The target is a bacterial antibiotic biosynthesis monooxygenase.

Target sequence: MYGLIGAIRATAGDRDTLMAALASRSVGMPGNEVYLIAADANDPDLVWVTESWRSREAHQASLSLPAVREAIARARPVIAGFDSQVETVPLPAPETPGTQRI

Starting minibinder sequence: SRMTFEAAGSADGAFEYLQRRLEGVESEDASILRIQFMGALAQHRKRARRGEPPDPAIVAELRRHFDAIVAILDQ

The predicted pose of the binder on its target:
């Protein structure tokens, strides 16, 4: 399991554009379990991206997907920087059938 | 000759160099690497603010992404 939580700062006035770029293309990403994009409740320029992957390698491989590459290329001009980035070790999904994810 | 991550003098100096050299450059590969560099830079800066020594793994990521961008620029 490989997790990333990033606080990404949009250029002034561009947060909606940044969020749309990050959310573009709804094609599944192999090995991705969480991809959540959220506007910061108080800072109008700040976006939170929370990711969970089955492995670091699955995340790296996603950067070669055409949809992901296109989304990043659209996002890059409106990213002022990262306020933070944290690598995490997410708790694995339960392997037991039918009990946890309804 | 070729600019290296070490020749830039610091992670912040390396980022400033990339910002200048990538002005007006349109490349998907460079965009991805630049964003990966920014993420690693945020981790690196956090350690510095906490008074911690540089993490060799984070420095290796910064170097890898920097050198890959320079290779694109040298085409």
């Amino acid at each position: 399991m490989y997790g990333l939580i990033g606080a990404i700062r949009a250029t002034a006035g561009d947060r909606d554009t940044l969020m749309a770029a990050l959310a573009s293309r709804s094609v599944g990403m192999p090995g991705n379990e969480v991809y959540l994009i959220a506007a910061d409740a108080n800072d109008p320029d700040l976006v939170w991206v929370t990711e969970s992957w089955r492995s670091r390698e699955a995340h790296q491989a996603s950067l070669s997907l055409p949809a992901v590459r296109e989304a990043i290329a659209r996002a890059r001009p409106v990213i002022a920087g990262f306020d933070s980035q944290v690598e995490t070790v997410p708790l694995p999904a339960p392997e037991t059938p039918g009990t946890q994810r309804i | 000759s070729r600019m290296t991550f070490e020749a830039a003098g610091s992670a912040d100096g390396a980022f400033e160099y990339l910002q200048r050299r990538l002005e007006g450059v349109e490349s998907e590969d460079a965009s991805i690497l630049r964003i990966q560099f920014m993420g690693a830079l945020a981790q690196h800066r956090k350690r510095a603010r906490r008074g911690e020594p540089p993490d060799p793994a984070i420095v290796a990521e910064l170097r890898r992404h920097f050198d890959a961008i320079v290779a694109i620029l040298d085409q």

All structures and outcomes described here are computed predictions rather than experimental measurements.

## Variant 1

D29Y/G39L replaces the binder's D29, which forms a salt bridge with target R69, and G39, which grazes target F82 and Q85. Predicted target engagement is greatly reduced relative to the start, which remains the working design. The variant cannot be placed reliably. Either the lost charge pair or crowding by leucine could be responsible.

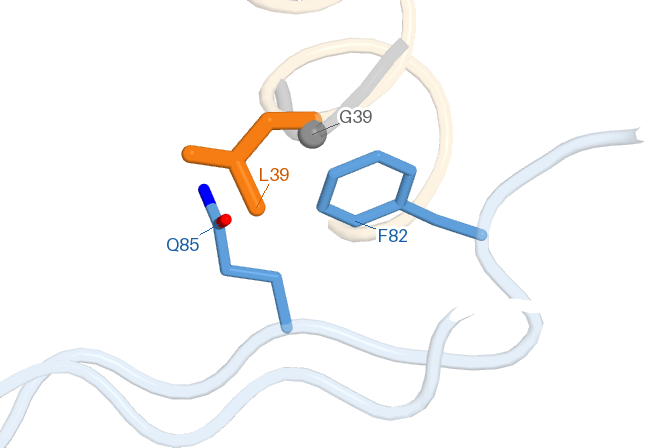
G39L laid onto the starting pose, with the old residue gray, the new one orange, and target F82 and Q85 blue. These views use one predicted model apiece and draw its polar contacts as dashes; the text follows the consensus of the predictions, so the two can differ.

## Variant 2

Q43R replaces a binder glutamine that rests against target Q85. Binding rises sharply in the model, and the variant becomes the working design. Arginine keeps that contact, hydrogen-bonds to Q85 and reaches target E87 to form a salt bridge. Its length and positive charge appear well suited to this polar stretch of strand.

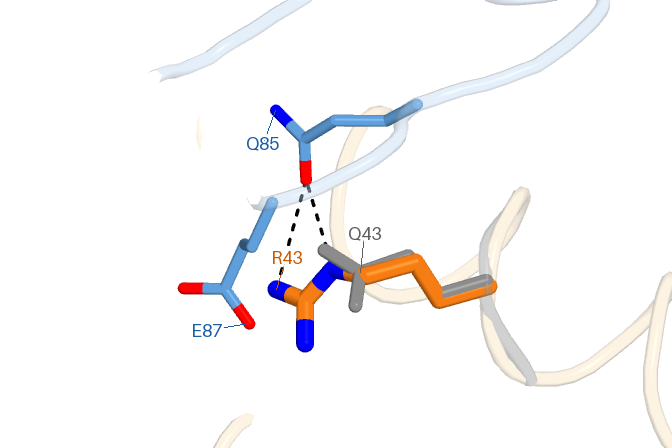
Q43R beside target Q85 and E87.

## Variant 3

D29N/R45D neutralizes the binder's partner for target R69 and reverses the charge of R45, which lightly brushes target F82. The binder is predicted to be far looser than the working design, and no dependable pose emerges. Both variants lacking D29 share this result, suggesting that its salt bridge matters, although neither isolates it.

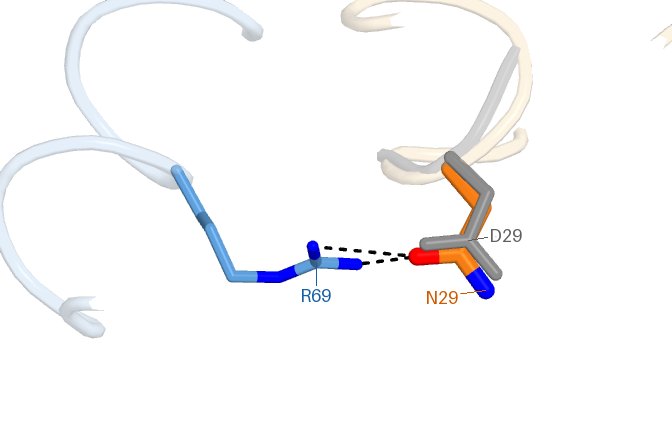
D29N beside target R69.

## Variant 4

S31E changes a binder serine that lies against target R76. If it is introduced, the computed verdict is impaired binding, so serine stays. Glutamate forms a salt bridge with R76, and binder I32 and Q36 gain contact with target L63. These additions do not explain the decline, though stripping water from a charged group may cost more than the pairing returns.

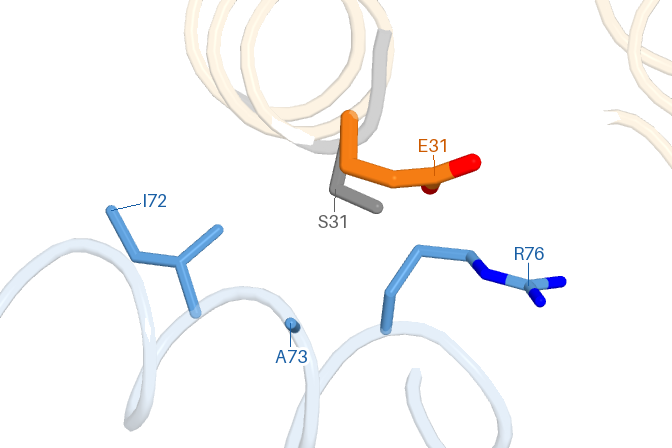
S31E with target I72, A73 and R76.

## Variant 5

I32V/I35F alters two binder isoleucines, the first touching target R69 and I72, the second target I72, R76, I79 and F82. Modelled engagement improves, and both replacements enter the working design.

V32 keeps the same partners, while F35 exchanges target R76 for I8. Binder S31 and R34 stop packing against R76, which now hydrogen-bonds to the backbone of binder L22 and V25. The ring plausibly fills the hydrophobic patch better, but its contribution cannot be separated from that of valine.

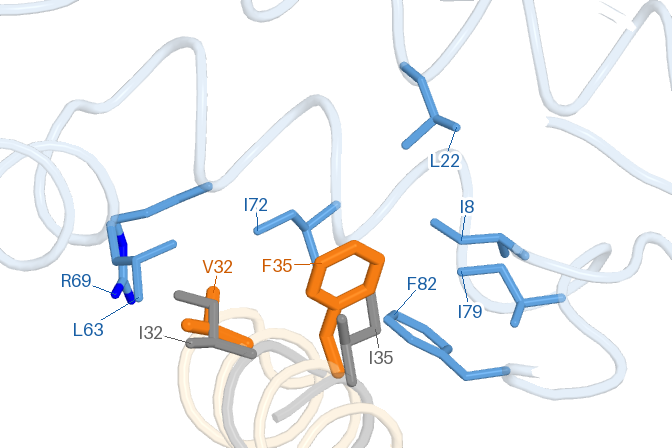
I32V/I35F among target I8, L22, L63, R69, I72, I79 and F82.

## Variant 6

F35N removes the binder ring that contacts target I8, I72, I79 and F82. Predicted binding drops steeply, and F35 is retained. No credible placement is found for the variant, probably because a small polar amide is a poor partner for these nonpolar side chains.

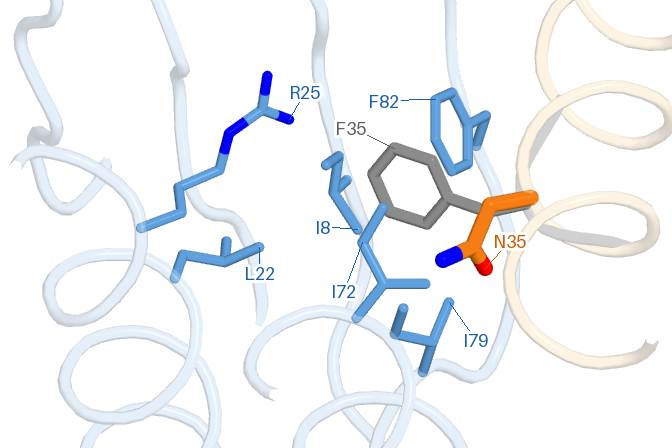
F35N laid onto the working design's pose, with target I8, L22, R25, I72, I79 and F82.

## Variant 7

L22Q/R43S changes binder L22, whose backbone hydrogen-bonds to target R76, and R43, which engages target Q85 and E87. The binder is expected to be much looser than the working design. Q22 preserves the backbone bond, but S43 makes only a hydrogen bond to the Q85 backbone. Binder S31 also loses its hydrogen bond to R76, while binder R34 regains contact there. Lost reach toward E87 and disturbance around R76 may both contribute.

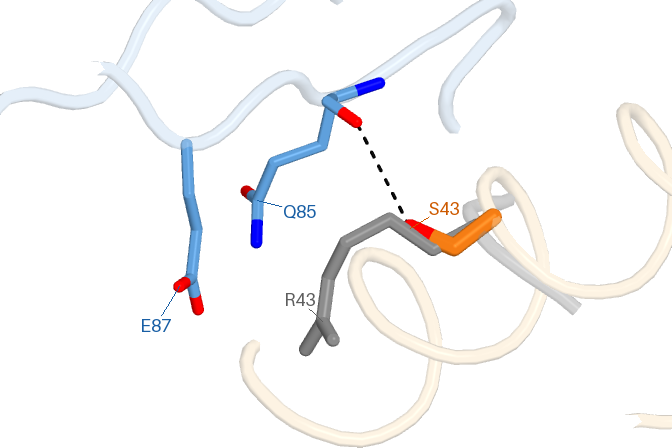
R43S beside target Q85 and E87.

## Variant 8

M38Y replaces a binder methionine lying across target I79 and F82. With tyrosine introduced, the prediction is weaker binding, and methionine stays. The ring keeps both partners and adds target G81. However, binder L22, V25 and S31 lose their hydrogen bonds to target R76, which instead packs against S31 and R34. The rigid ring may shift the binder enough to disrupt this network.

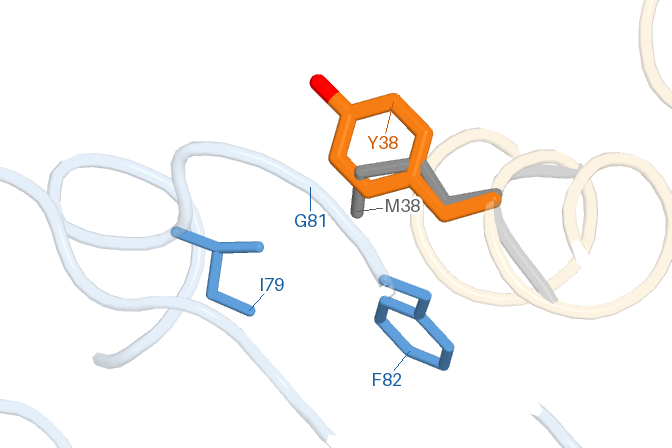
M38Y with target I79, G81 and F82.

## Variant 9

R34E/Q36S reverses a positive binder charge close to target R76 and shortens a glutamine that touches target L63. Computed engagement is comparable to that of the working design, which is kept. E34 forms a salt bridge with R76, and binder S31 and M38 gain packing against target R76 and G81, respectively, but S36 scarcely reaches L63. Gains and losses may cancel, or each may be small.

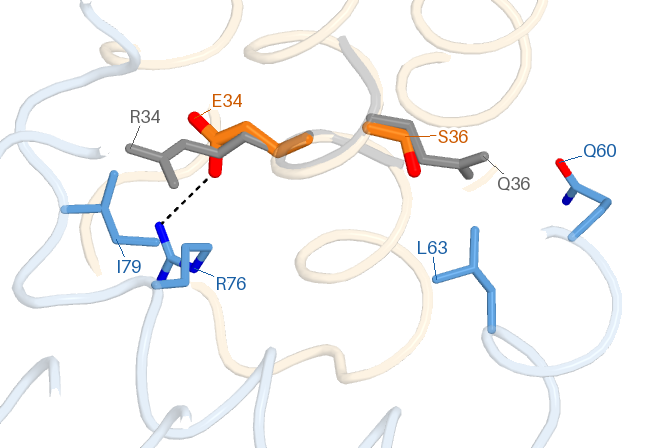
R34E/Q36S with target Q60, L63, R76 and I79.

## Variant 10

R34M/F35W removes the same binder charge near target R76 and enlarges the ring facing target I8, I72, I79 and F82. Binding rises according to the model, and both replacements are carried forward.

W35 additionally reaches target L22. Binder M34, L22 and S31 all pack against R76, and S31 also meets target I72, although binder R43 loses its salt bridge with target E87. Relief of charge repulsion and fuller hydrophobic packing are both plausible causes.

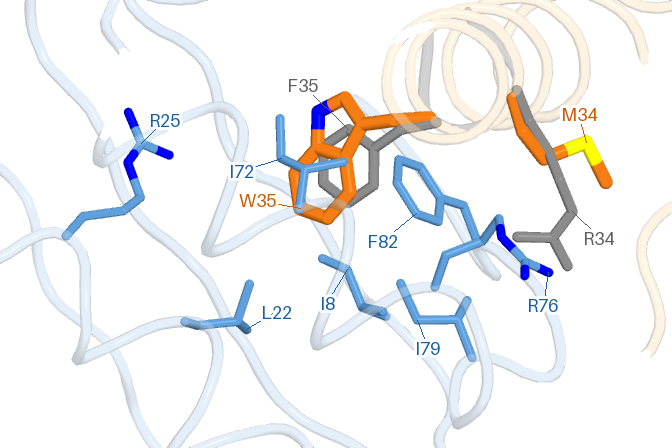
R34M/F35W among target I8, L22, R25, I72, R76, I79 and F82.

## Variant 11

W35V/R49T shrinks the binder tryptophan in the hydrophobic patch and replaces R49, which skims target D83. Predicted affinity is on par with the working design, and neither change is adopted. V35 touches only target I72, R76 and F82, T49 has no stable partner, and binder R43 recovers its salt bridge with target E87. That recovery may offset the lost packing, or nonpolar character may matter more than size at position 35.

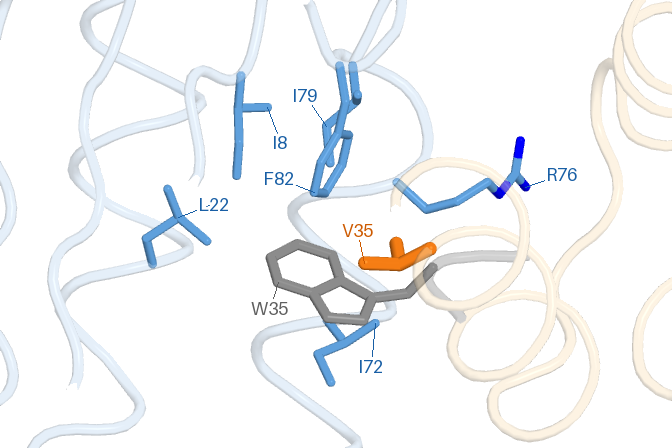
W35V among target I8, L22, I72, R76, I79 and F82.

## Variant 12

L22H/M38I alters binder L22, which meets target R76 through packing and a backbone hydrogen bond, and M38, which covers target I79 and F82. If both are introduced, the modelled verdict is severe impairment. H22 still touches and hydrogen-bonds to R76, but the backbone bonds from binder positions 22 and 25 disappear. I38 trades target I79 for G81. As with M38Y, a disturbed R76 network accompanies the decline, though either replacement could cause it.

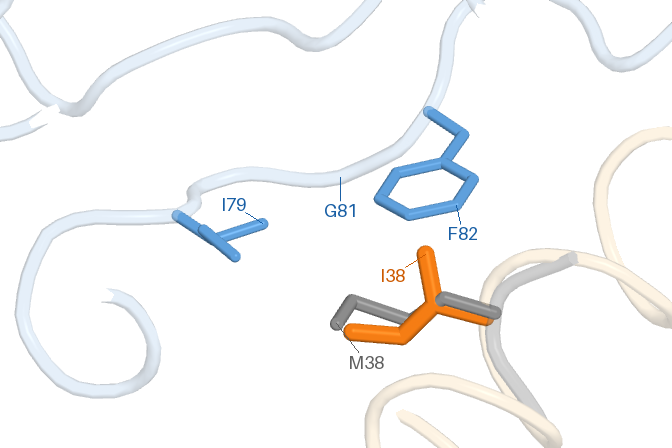
M38I with target I79, G81 and F82.

## Variant 13

R45M replaces a binder arginine in marginal contact with target F82. The effect on predicted engagement is negligible, and the working design stands. Methionine makes no lasting contact, while binder Q19 gains a hydrogen bond to the backbone of target I79. Position 45 appears peripheral, which points further toward D29N as the liability in D29N/R45D, although aspartate need not behave like methionine.

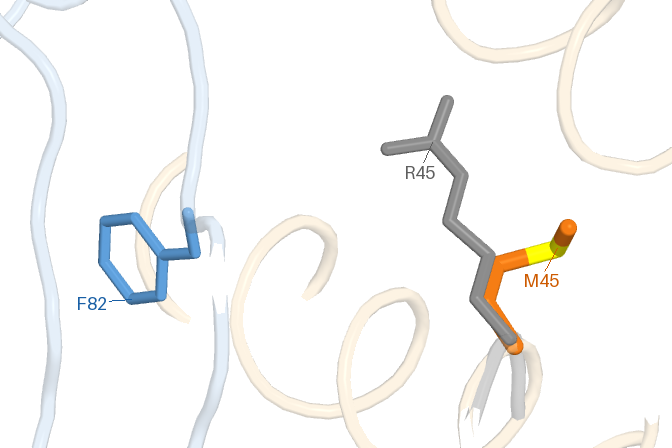
R45M near target F82.

## Variant 14

W35F/Q36N trims the binder ring that contacts target I8, L22, I72, I79 and F82, along with the glutamine against target L63. Modelled binding holds steady, leaving the working design unchanged. F35 loses only target L22, and N36 retains little contact with L63. Tryptophan's extra reach thus seems dispensable, hinting that M34 contributes to the gain from R34M/F35W.

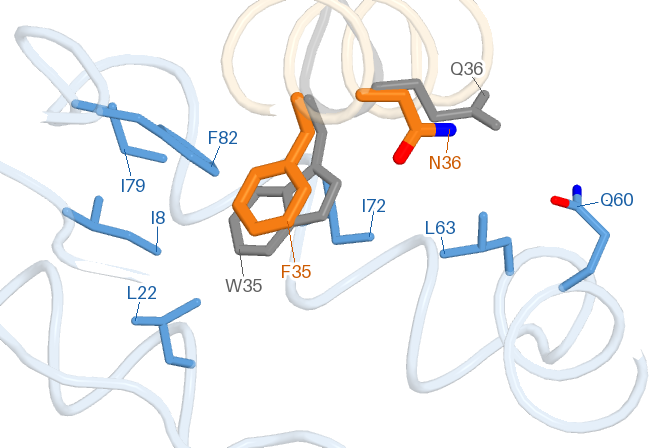
W35F/Q36N among target I8, L22, Q60, L63, I72, I79 and F82.

## Variant 15

R43I replaces the binder arginine that touches and hydrogen-bonds to target Q85. The binder is expected to be about as tight as the working design, which keeps R43. Isoleucine preserves the packing without the hydrogen bond. Because the salt bridge to target E87 is already absent in this background, there may be little left to lose.

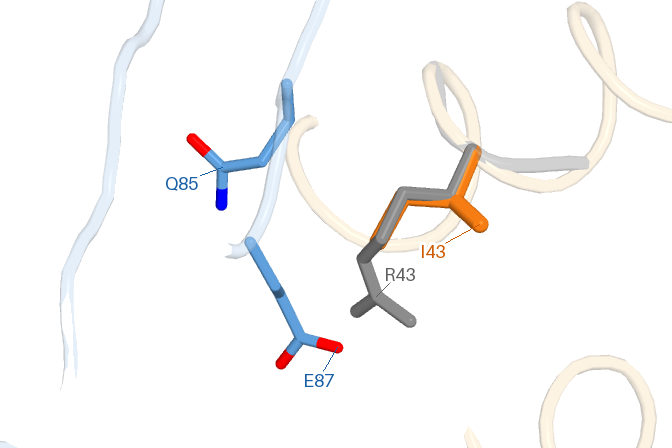
R43I beside target Q85 and E87.

## Variant 16

R49Q neutralizes a binder arginine that only just reaches target D83. If it is introduced, the computed verdict is essentially no change, and R49 stays. Glutamine finds no consistent partner, suggesting that these loosely associated opposite charges contribute little.

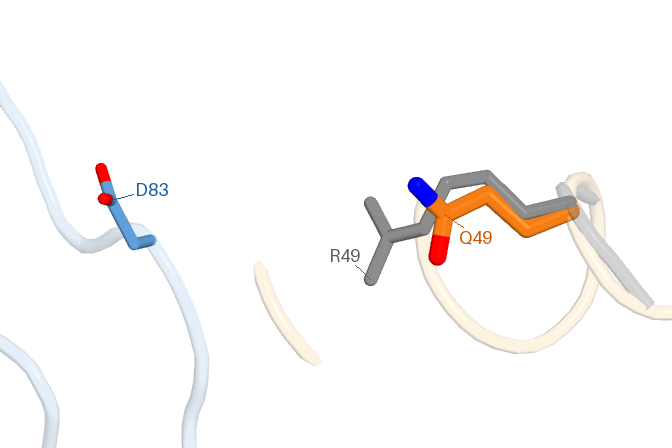
R49Q near target D83.

## Variant 17

A7R/R43Q changes a binder loop alanine with no persistent target contact and returns R43, the partner of target Q85, to its starting identity. Predicted engagement is comparable to that of the working design, so neither is kept. R7 remains unengaged, and Q43 hydrogen-bonds to the Q85 backbone. Binder Q19 gains a bond to the target I79 backbone, while binder A42 loses contact with target F82. The large benefit of Q43R therefore seems to depend on context, perhaps on access to target E87.

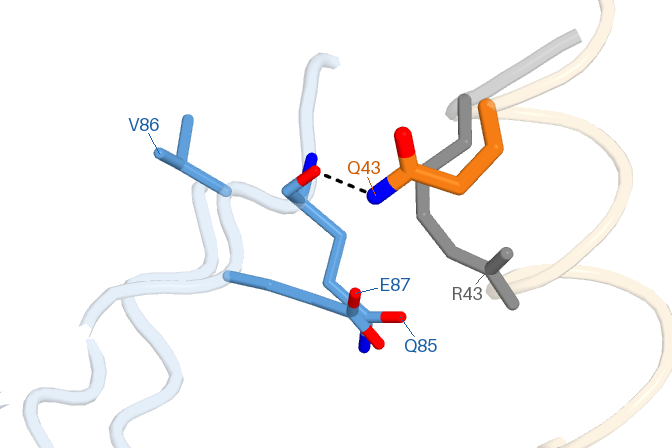
R43Q with target Q85, V86 and E87.

## Variant 18

F15H/Q19K alters the binder's first helix, where F15 brushes target A80 and G81 and Q19 hydrogen-bonds to the A80 backbone. Binding stays level in the model, and the working design is retained. H15 makes the same faint contacts and K19 preserves the bond, presumably because lysine, like glutamine, can donate a hydrogen bond to a backbone carbonyl.

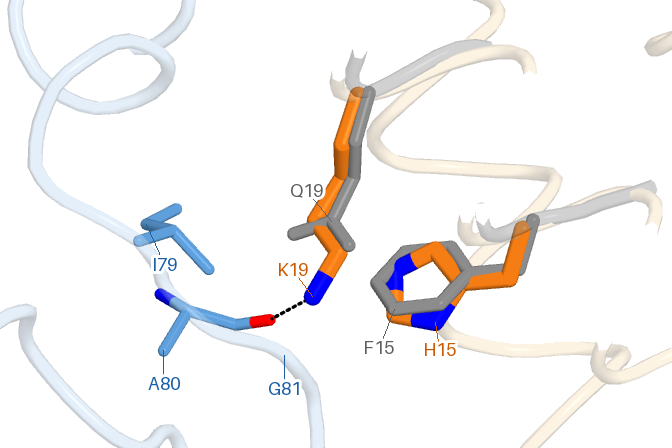
F15H/Q19K with target I79, A80 and G81.

## Variant 19

S31I/A42L enlarges two small binder residues. S31 sits against target I72, A73 and R76 and hydrogen-bonds to R76, while A42 lies against target F82 and S84. The binder is predicted to be far looser than the working design, and its placement becomes uncertain. Added bulk probably crowds one or both sites, and isoleucine also lacks serine's hydroxyl.

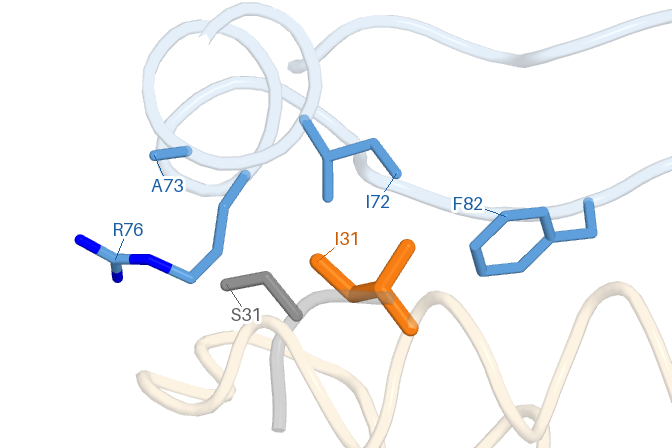
S31I with target I72, A73, R76 and F82.

## The resulting design and the target's preferences

The best design overall is variant 10, which carries I32V/R34M/F35W/Q43R when traced through its successive replacements, with W35 standing in place of the starting isoleucine. It is predicted to bind far better than the start, through a confidently modelled interface.

Final sequence: SRMTFEAAGSADGAFEYLQRRLEGVESEDASVLMWQFMGALARHRKRARRGEPPDPAIVAELRRHFDAIVAILDQ

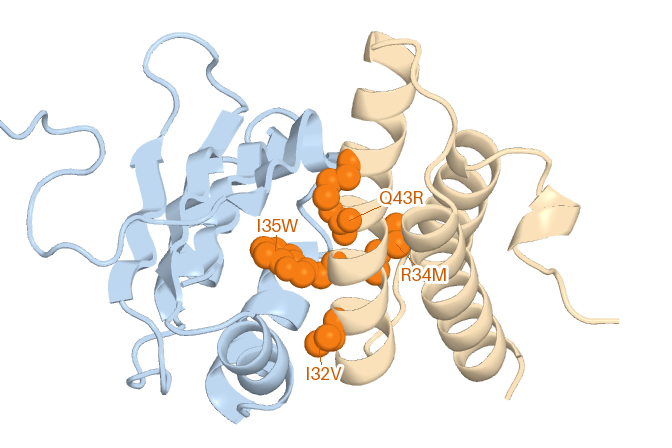
The final complex, with the target pale blue, the binder pale orange and side chains that differ from the start as orange spheres.

The predictions favor a binder helix that presents nonpolar side chains to target I8, I72, I79 and F82. Binder position 35 accommodates tryptophan, phenylalanine or valine in the combinations examined, but not asparagine. Flexible methionine is preferred at 38, and small residues appear safest at 31 and 42.

Around this core, the models favor keeping binder E28 and D29 paired with target R69, and surrounding target R76 with a neutral M34 and hydrogen bonds to binder S31 and the backbone at 22 and 25. Placing an acid beside R76 brings no predicted gain. Arginine at binder position 43 appears most useful when it reaches target E87, and otherwise isoleucine or glutamine serves about equally well. Binder positions 7, 15, 19, 45 and 49 offer some latitude. The changes to avoid, on these predictions, are a small polar residue in the hydrophobic patch, bulk at closely fitted sites, loss of the charge at binder position 29 and disruption of the hydrogen bonds to target R76.